Residue replacements in a nanobody directed at a Geobacter DUF3244 protein

The target is a DUF3244 domain-containing protein from Geobacter, possibly a single domain of it: MNTWIKWLPVFLLTIGLATGQAAMAATAWVSVPSTPDISGKVTITGGNLATGSQVTVQIVDPNGTATRQVETADNSGAIRVEFLPGMPGGYLVTVIDQGGNEIGKGSFGYSK

The starting nanobody, numbered sequentially along its chain, is: EVQLVESGGGLVQAGGSLRLSCVASGIISDNSILAWYRQPPGNERDWVATIYKDETVYADSVKGRFTVSRDNAKNTLYLQMNSLEPEDTATYYCWDLGRKIWGQGTLVTVSS

In silico complex, binder last:
């Protein structure tokens, strides 16, 4: 199965004004710290997700091995994933919605 | 078969700068996961920096001093090294994660 078909962005950005209460569509976001915290963990967060929606947090390690965790957005539309890196190198993070669209991305480095 | 060839190494005094190049004989693109590693004399190969699309990430020991970049039109990965310290002395290798290939290395010697 090829993943080349994921070209439709999930984000809908609408800016409007008083004639309508223009609905400002919330834009989902993802934040990836650049390095582990003092406990050695990387905490990946996201927000403005539909409550109860599921996303996949994919992390590619320095050897190219992907781990995937399914997270469900809480009542505030937020997700939180903790990851403990095991090998030195650059890690790549991608957060993907149920339709296969990239919601956000980032990277972190782990130095021993 | 794709090959990676590093160049730009040499002898430099502490506080100096060098720019390394890694030329690939095949296509590199934004989807390539490319990295710099270094092997100090008598030690294991250590991760330096990774680049993927618009994401760059660095080992703590080089953060703020080294900059990784890529020119896809030239199939070239770069490492700009500033404020060099004797501890930066190593053979520097480029790494193409997707192809699982290393370059031959270029020696950098930083004298005090």
């Amino acid at each position: 199965m090829n993943t080349w078909i994921k070209w439709l962005p999930v984000f809908l950005l609408t800016i409007g004004l008083a004639t309508g209460q223009a609905a400002m569509a919330a834009t989902a976001w993802v934040s990836v710290p650049s390095t582990p915290d003092i406990s050695g963990k990387v905490t990946i967060t996201g927000g403005n997700l539909a409550t109860g929606s599921q996303v996949t947090v994919q992390i590619v390690d320095p050897n190219g091995t992907a781990t995937r965790q399914v997270e469900t957005a809480d009542n505030s539309g937020a997700i939180r994933v903790e990851f403990l890196p095991g090998m030195p190198g650059g890690y790549l993070v991608t957060v993907i919605d149920q339709g296969g669209n990239e919601i956000g991305k980032g990277s972190f480095g782990y130095s021993k | 078969e794709v090959q990676l060839v590093e160049s730009g190494g040499g002898l430099v005094q502490a506080g100096g700068s060098l720019r390394l190049s890694c030329v690939a004989s095949g296509i590199i693109s934004d989807n390539s996961i490319l990295a710099w590693y270094r092997q100090p004399p008598g030690n294991e190969r250590d991760w330096v920096a990774t680049i993927y699309k618009d994401e760059t990430v660095y080992a703590d020991s080089v953060k703020g001093r080294f900059t990784v970049s890529r020119d896809n039109a030239k199939n070239t990965l770069y490492l700009q090294m500033n404020s060099l310290e004797p501890e930066d002395t190593a053979t520097y290798y480029c790494w193409d994660l997707g192809r699982k290939i290393w370059g031959q290395g270029t020696l950098v010697t930083v004298s005090s």

All structures and binding effects described here are computed, not measured.

The first design carries K100W in CDR3, and its predicted binding is greatly diminished. In the starting nanobody, K100 donates a hydrogen bond to the backbone of N63, in a target loop. With tryptophan, no reliable complex is predicted. A rigid, bulky ring probably cannot reproduce the reach of lysine's flexible chain and terminal amine.

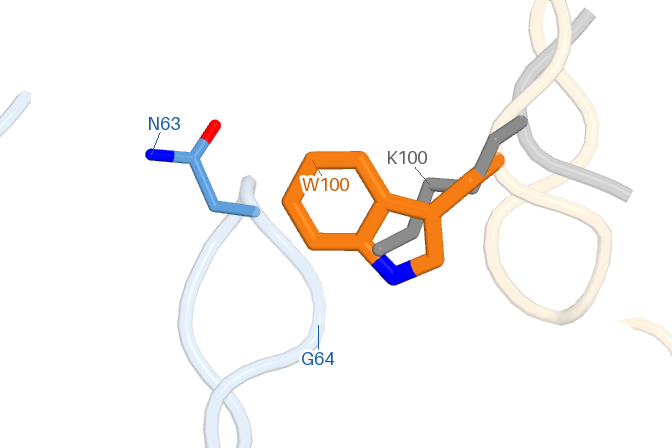
K100W beside target N63 and G64, with the old side chain in gray, the new one in orange and target residues in blue. Dashes in these pictures mark polar contacts in a single prediction; the description keeps to bonds found in a majority of the models.

Replacing two CDR2 residues, Y52R and E55Y, gives a design expected to bind far more loosely than the parent sequence. Y52 packs against target L92, while E55 lies on target G106 and S107 and hydrogen-bonds to S107, including its backbone. The variant has no dependable binding mode, and the two effects cannot be separated.

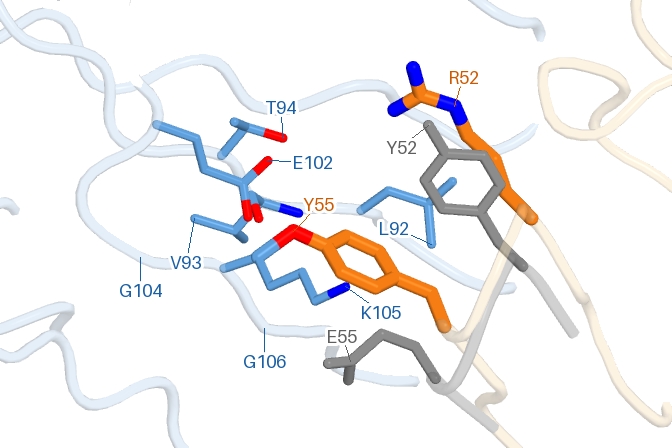
Y52R and E55Y with target L92, K105 and G106.

The binder bearing L97H in CDR3 is predicted to underperform the parent sequence by a wide margin. L97 rests against target N63 and G64, whereas the histidine variant finds no convincing placement. A flat, polar ring may fit poorly so close to this loop.

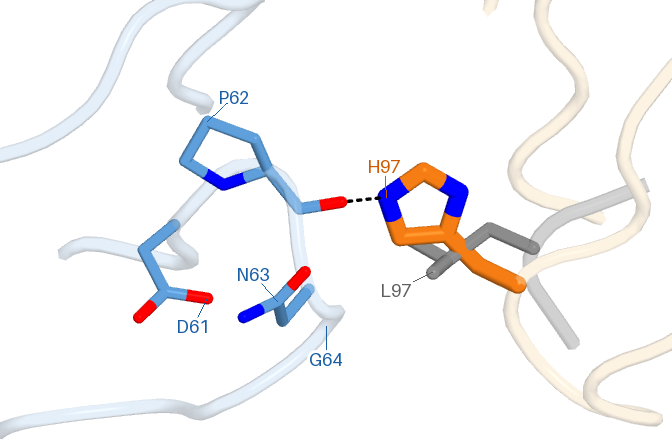
L97H near target residues D61 to G64.

With D54T, V57Q and L97I together, modelled binding is much reduced. The replacements remove the charge that pairs D54 with target K105, put a polar amide where V57 packs on target S107 and F108, and move the branch point of the side chain facing target N63 and G64. The complex becomes uncertain, and any of these changes could be responsible.

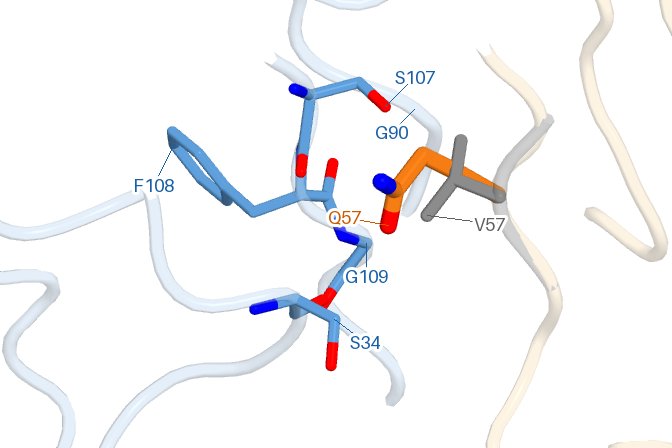
V57Q near target S107 and F108, with the variant laid onto the parent's pose.

K100E is predicted to bind much less tightly than the parent sequence. No reliable complex forms in the model. Glutamate's carboxylate cannot donate the hydrogen bond that lysine gives to the target N63 backbone. Together with K100W, this suggests that the position needs a flexible donor, perhaps a positively charged one.

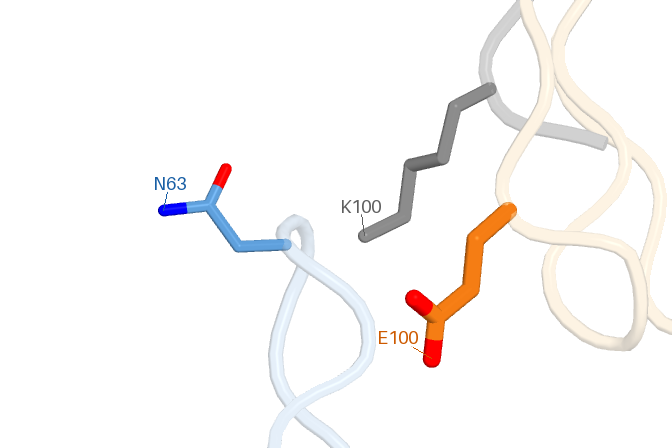
K100E beside target N63.

The design with L97A plainly outperforms the parent sequence in the prediction. Alanine keeps the contact with target N63 but gives up the one with G64, and binder W95 gains a hydrogen bond to the backbone of target P62. The smaller side chain probably lets CDR3 settle against the loop, consistent with the poor result for histidine. L97A is carried forward into the parent sequence.

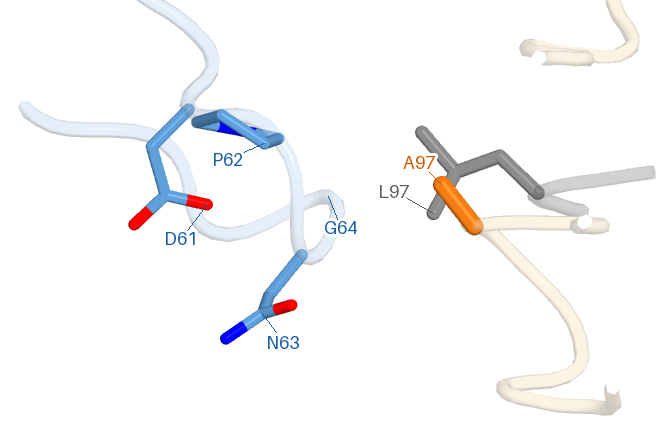
L97A near target P62, N63 and G64.

Combining T56K, W95V and A97H sharply diminishes predicted binding. T56 only grazes target S107, but valine at 95 cannot donate a side-chain hydrogen bond to target P62, and histidine returns bulk to the position facing target N63. No credible placement emerges. Histidine at 97 is already unfavorable alone, so this design says little about the other replacements.

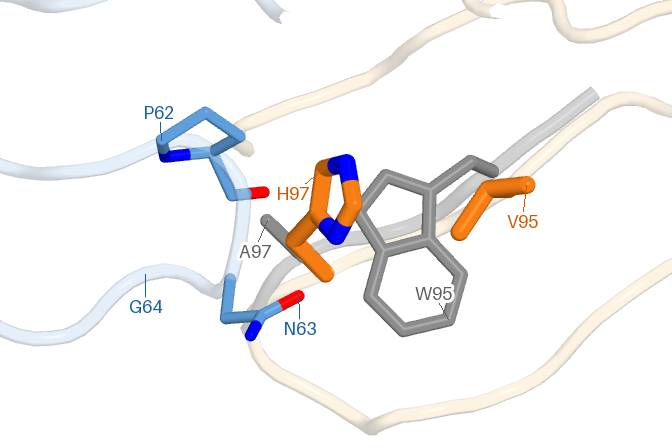
W95V and A97H with target P62, N63 and G64.

A design with A59S, W95V and K100P is expected to be far looser than the parent sequence. A complex is still modelled: S59 brushes target S111 as alanine does, and binder V57 gains contact with target G90. However, neither V95 nor P100 touches the target steadily. Losing their hydrogen bonds to the backbone of target P62 and N63 is the likeliest cause.

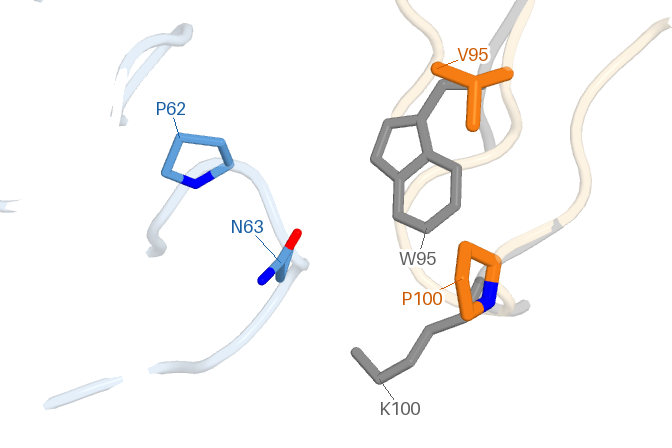
W95V and K100P beside target P62 and N63.

The binder bearing E55M, T56I and K100R is predicted to bind clearly better than the parent sequence. E55, which in the parent lies against target K105 and hydrogen-bonds to S107, gives way to a methionine that packs across target L92, K105 and G106. Its flexible, nonpolar chain seems suited to this strand surface. I56, like threonine, hardly reaches target S107. R100 keeps the bond to the target N63 backbone and adds one to T65, as its broader guanidinium group allows. Their separate contributions are unknown, and all three enter the parent sequence.

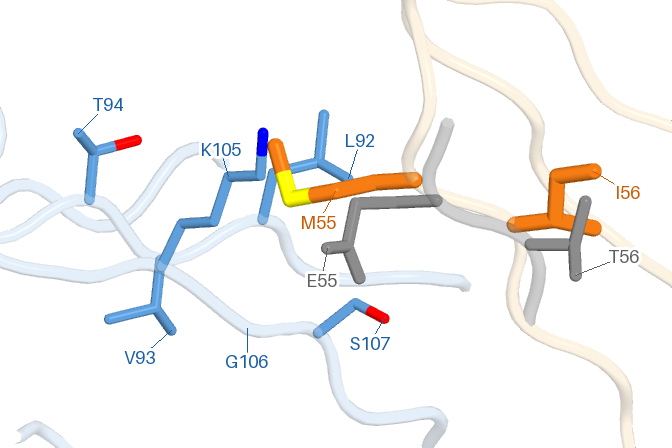
E55M and T56I with target L92, K105, G106 and S107.

With I28L in CDR1, predicted binding is essentially preserved. Neither isoleucine nor leucine makes a lasting contact with the target, as fits a neutral exchange between similar side chains. The parent sequence keeps I28.

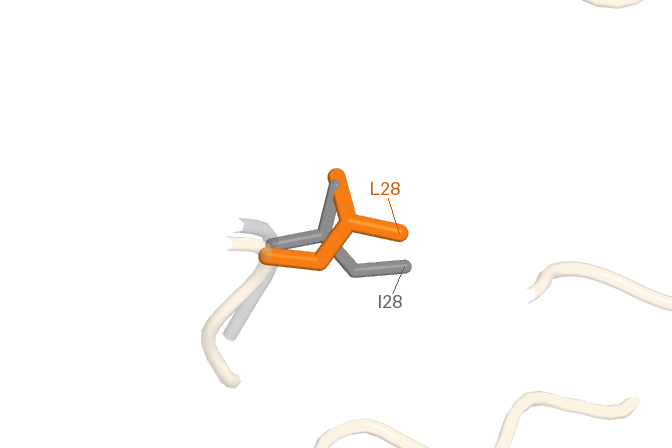
I28L, with no target residue close enough to be drawn.

T50A with Y52E, both in CDR2, is expected to bind far more weakly than the parent sequence. T50 lies at the edge of contact with target G90, and Y52 packs on target L92. The variant has no well-defined complex. A carboxylate next to leucine may be unfavorable, although an effect of T50A cannot be excluded.

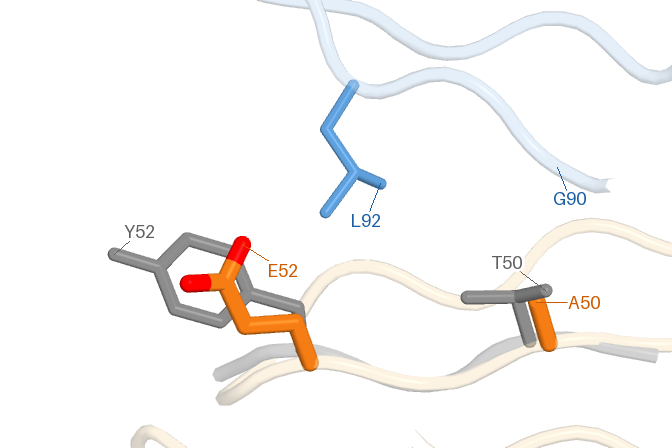
T50A and Y52E with target G90 and L92.

The design with T50W alone falls far below the parent sequence in predicted binding. Threonine's contact with target G90 is marginal, yet tryptophan leaves the model without a dependable complex. A light contact need not imply spare room, and the indole probably crowds the space between the partners.

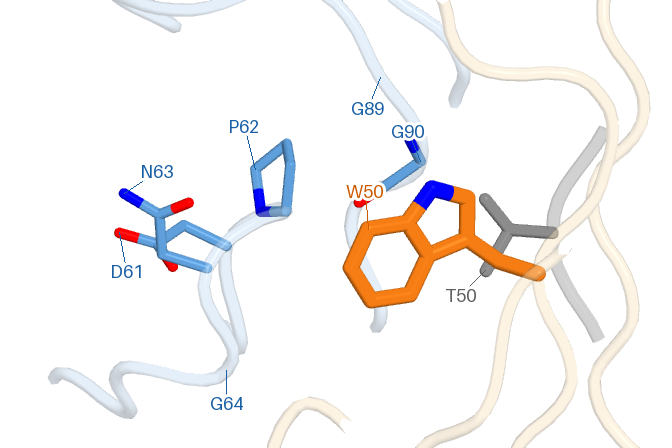
T50W near target G89, G90 and the D61 to G64 segment.

Introducing D54T and A97K greatly reduces modelled binding. Threonine cannot form the salt bridge with target K105, and lysine puts a long, charged chain where alanine fits against target N63. The placement of the binder becomes unreliable, and either change could account for this.

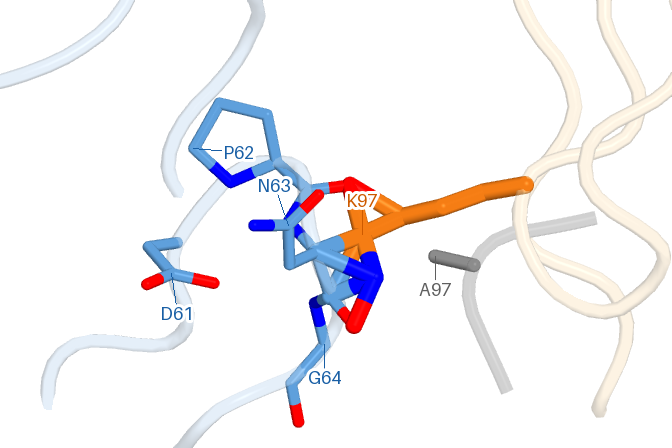
A97K near target residues D61 to G64.

T50R with D54E is predicted to be much looser than the parent sequence. Again no convincing complex is obtained. Glutamate retains the charge that pairs with target K105, though on a longer chain, while arginine adds bulk and charge near target G90. Crowding at 50 would agree with T50W, but D54E is not tested alone.

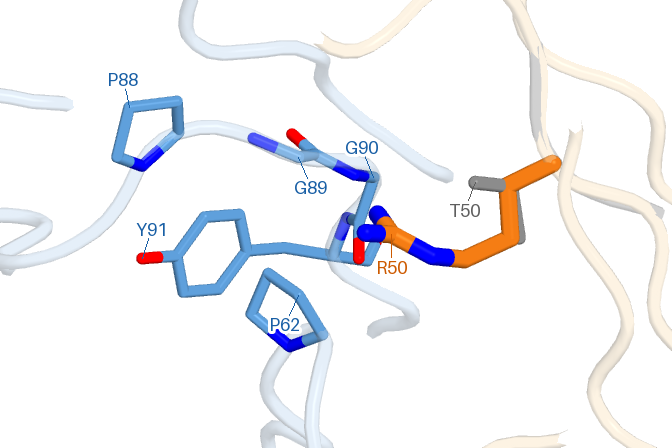
T50R near target P88, G89 and G90, with the variant laid onto the parent's pose.

The binder bearing I33T in CDR1 and R100A in CDR3 is predicted to underperform the parent sequence severely. I33 packs on target L92, which the smaller, polar threonine scarcely reaches. Alanine at 100 loses the hydrogen bonds to target N63 and T65 and makes no steady contact in their place. Both losses plausibly contribute.

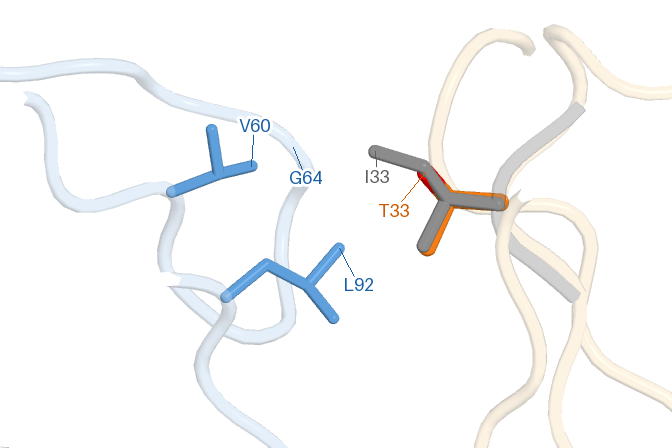
I33T with target V60, G64 and L92.

With T50D, Y52L and A97T, computed binding is strongly diminished. These replacements put a charge near target G90, exchange the ring on target L92 for an aliphatic chain, and add a branched side chain against target N63. No trustworthy complex results, so the cause cannot be assigned to one position.

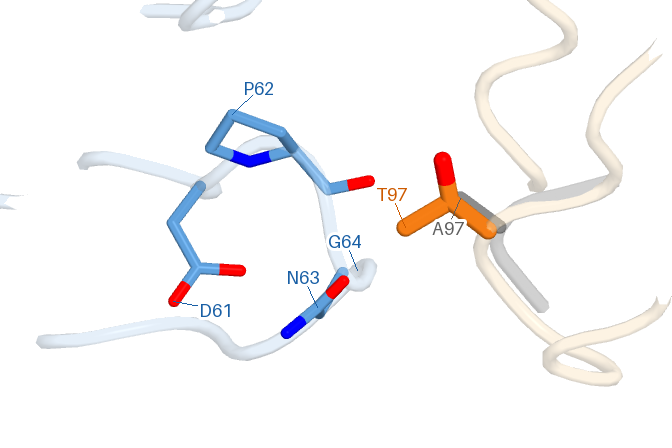
A97T near target residues D61 to G64, with the variant laid onto the parent's pose.

Y52S together with G98T in CDR3 is expected to bind plainly more tightly than the parent sequence. S52 only skims target L92, on which tyrosine packs, and T98, like glycine, has no steady target contact. Elsewhere, binder D54 now packs on target K105 but also approaches the like-charged target E102, and binder E44 loses a salt bridge with target K112. These contacts do not readily explain the gain, though they show that the tyrosine ring is dispensable here. Both replacements pass into the parent sequence.

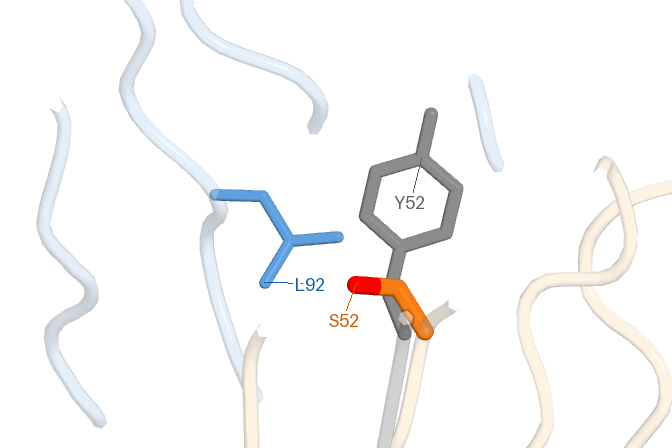
Y52S beside target L92.

The design with M55V, V57Q and R100L is predicted to fall well short of the parent sequence. It shortens the side chain spanning target L92, K105 and G106, makes the one on target S107 and F108 polar, and removes the donor to target N63 and T65. With these contacts all disturbed at once, no reliable complex is found.

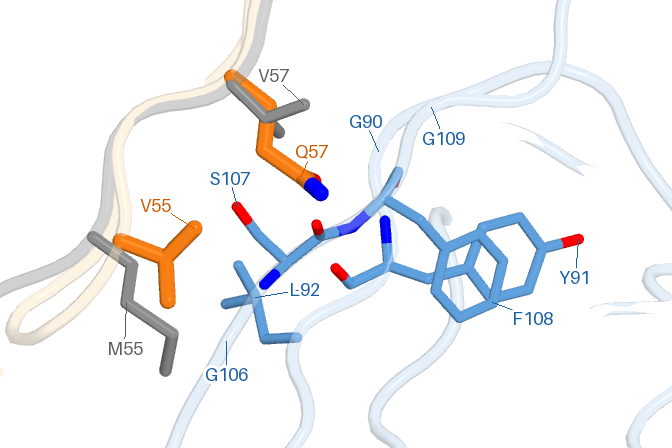
M55V and V57Q with target L92, G106, S107 and F108, with the variant laid onto the parent's pose.

With I33S alone, predicted binding is greatly diminished. Serine makes only a glancing contact with target L92, and binder D54 no longer packs on target K105 or sits close to E102. This isolates position 33 and agrees with the design containing I33T: target L92 appears to need a sizable nonpolar partner here.

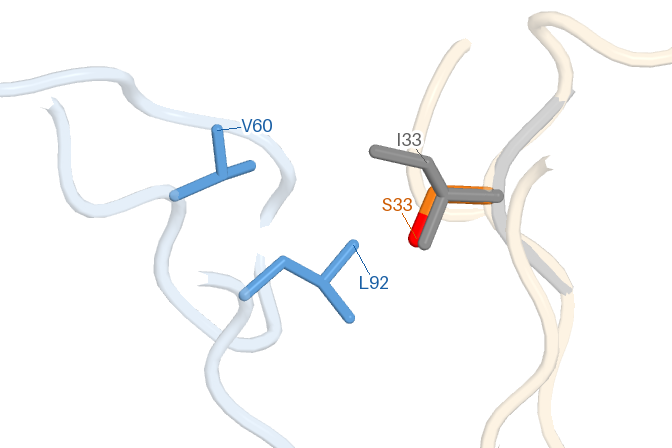
I33S with target V60 and L92.

The best design overall carries Y52S, E55M, T56I, L97A, G98T and K100R. It is predicted to bind far better than the starting nanobody, with a confidently modelled interface: EVQLVESGGGLVQAGGSLRLSCVASGIISDNSILAWYRQPPGNERDWVATISKDMIVYADSVKGRFTVSRDNAKNTLYLQMNSLEPEDTATYYCWDATRRIWGQGTLVTVSS

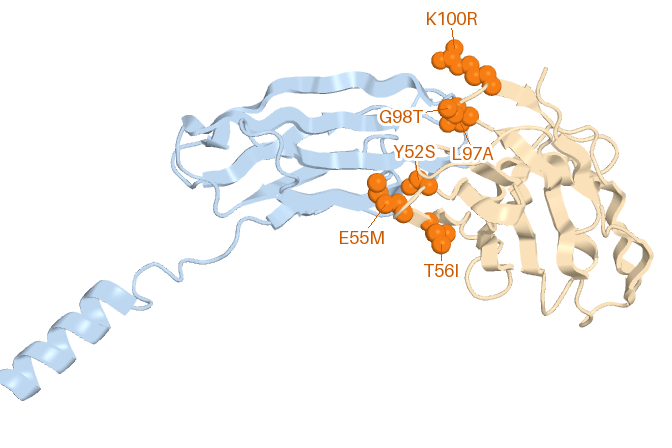
The final complex, with the target in pale blue, the binder in pale orange and side chains that differ from the start as orange spheres.

On the target's strands, the predictions favor nonpolar packing. Binder I33 covers target L92, M55 spans L92, K105 and G106, V57 lies on S107 and F108, and framework W47 rests on G89, G90 and G109. Binder D54 adds a salt bridge to target K105. Of these, only position 33 is tested alone, and W47 is never varied.

At the target loop around N63, the predictions favor hydrogen-bond donors beside a small residue. Binder W95 bonds to the backbone of target P62 and packs on N63, R100 bonds to the N63 backbone and T65, and alanine is the preferred residue among those tried at 97.

The clearest changes to avoid in the binder are a small polar residue at 33, a bulky ring at 50 or 97, and tryptophan or glutamate at 100. Replacing D54, V57 or W95 also accompanies large predicted losses, but only alongside other changes. More contact is not always favored, since two of the gains come with a smaller side chain, at 97 alone and at 52 together with G98T.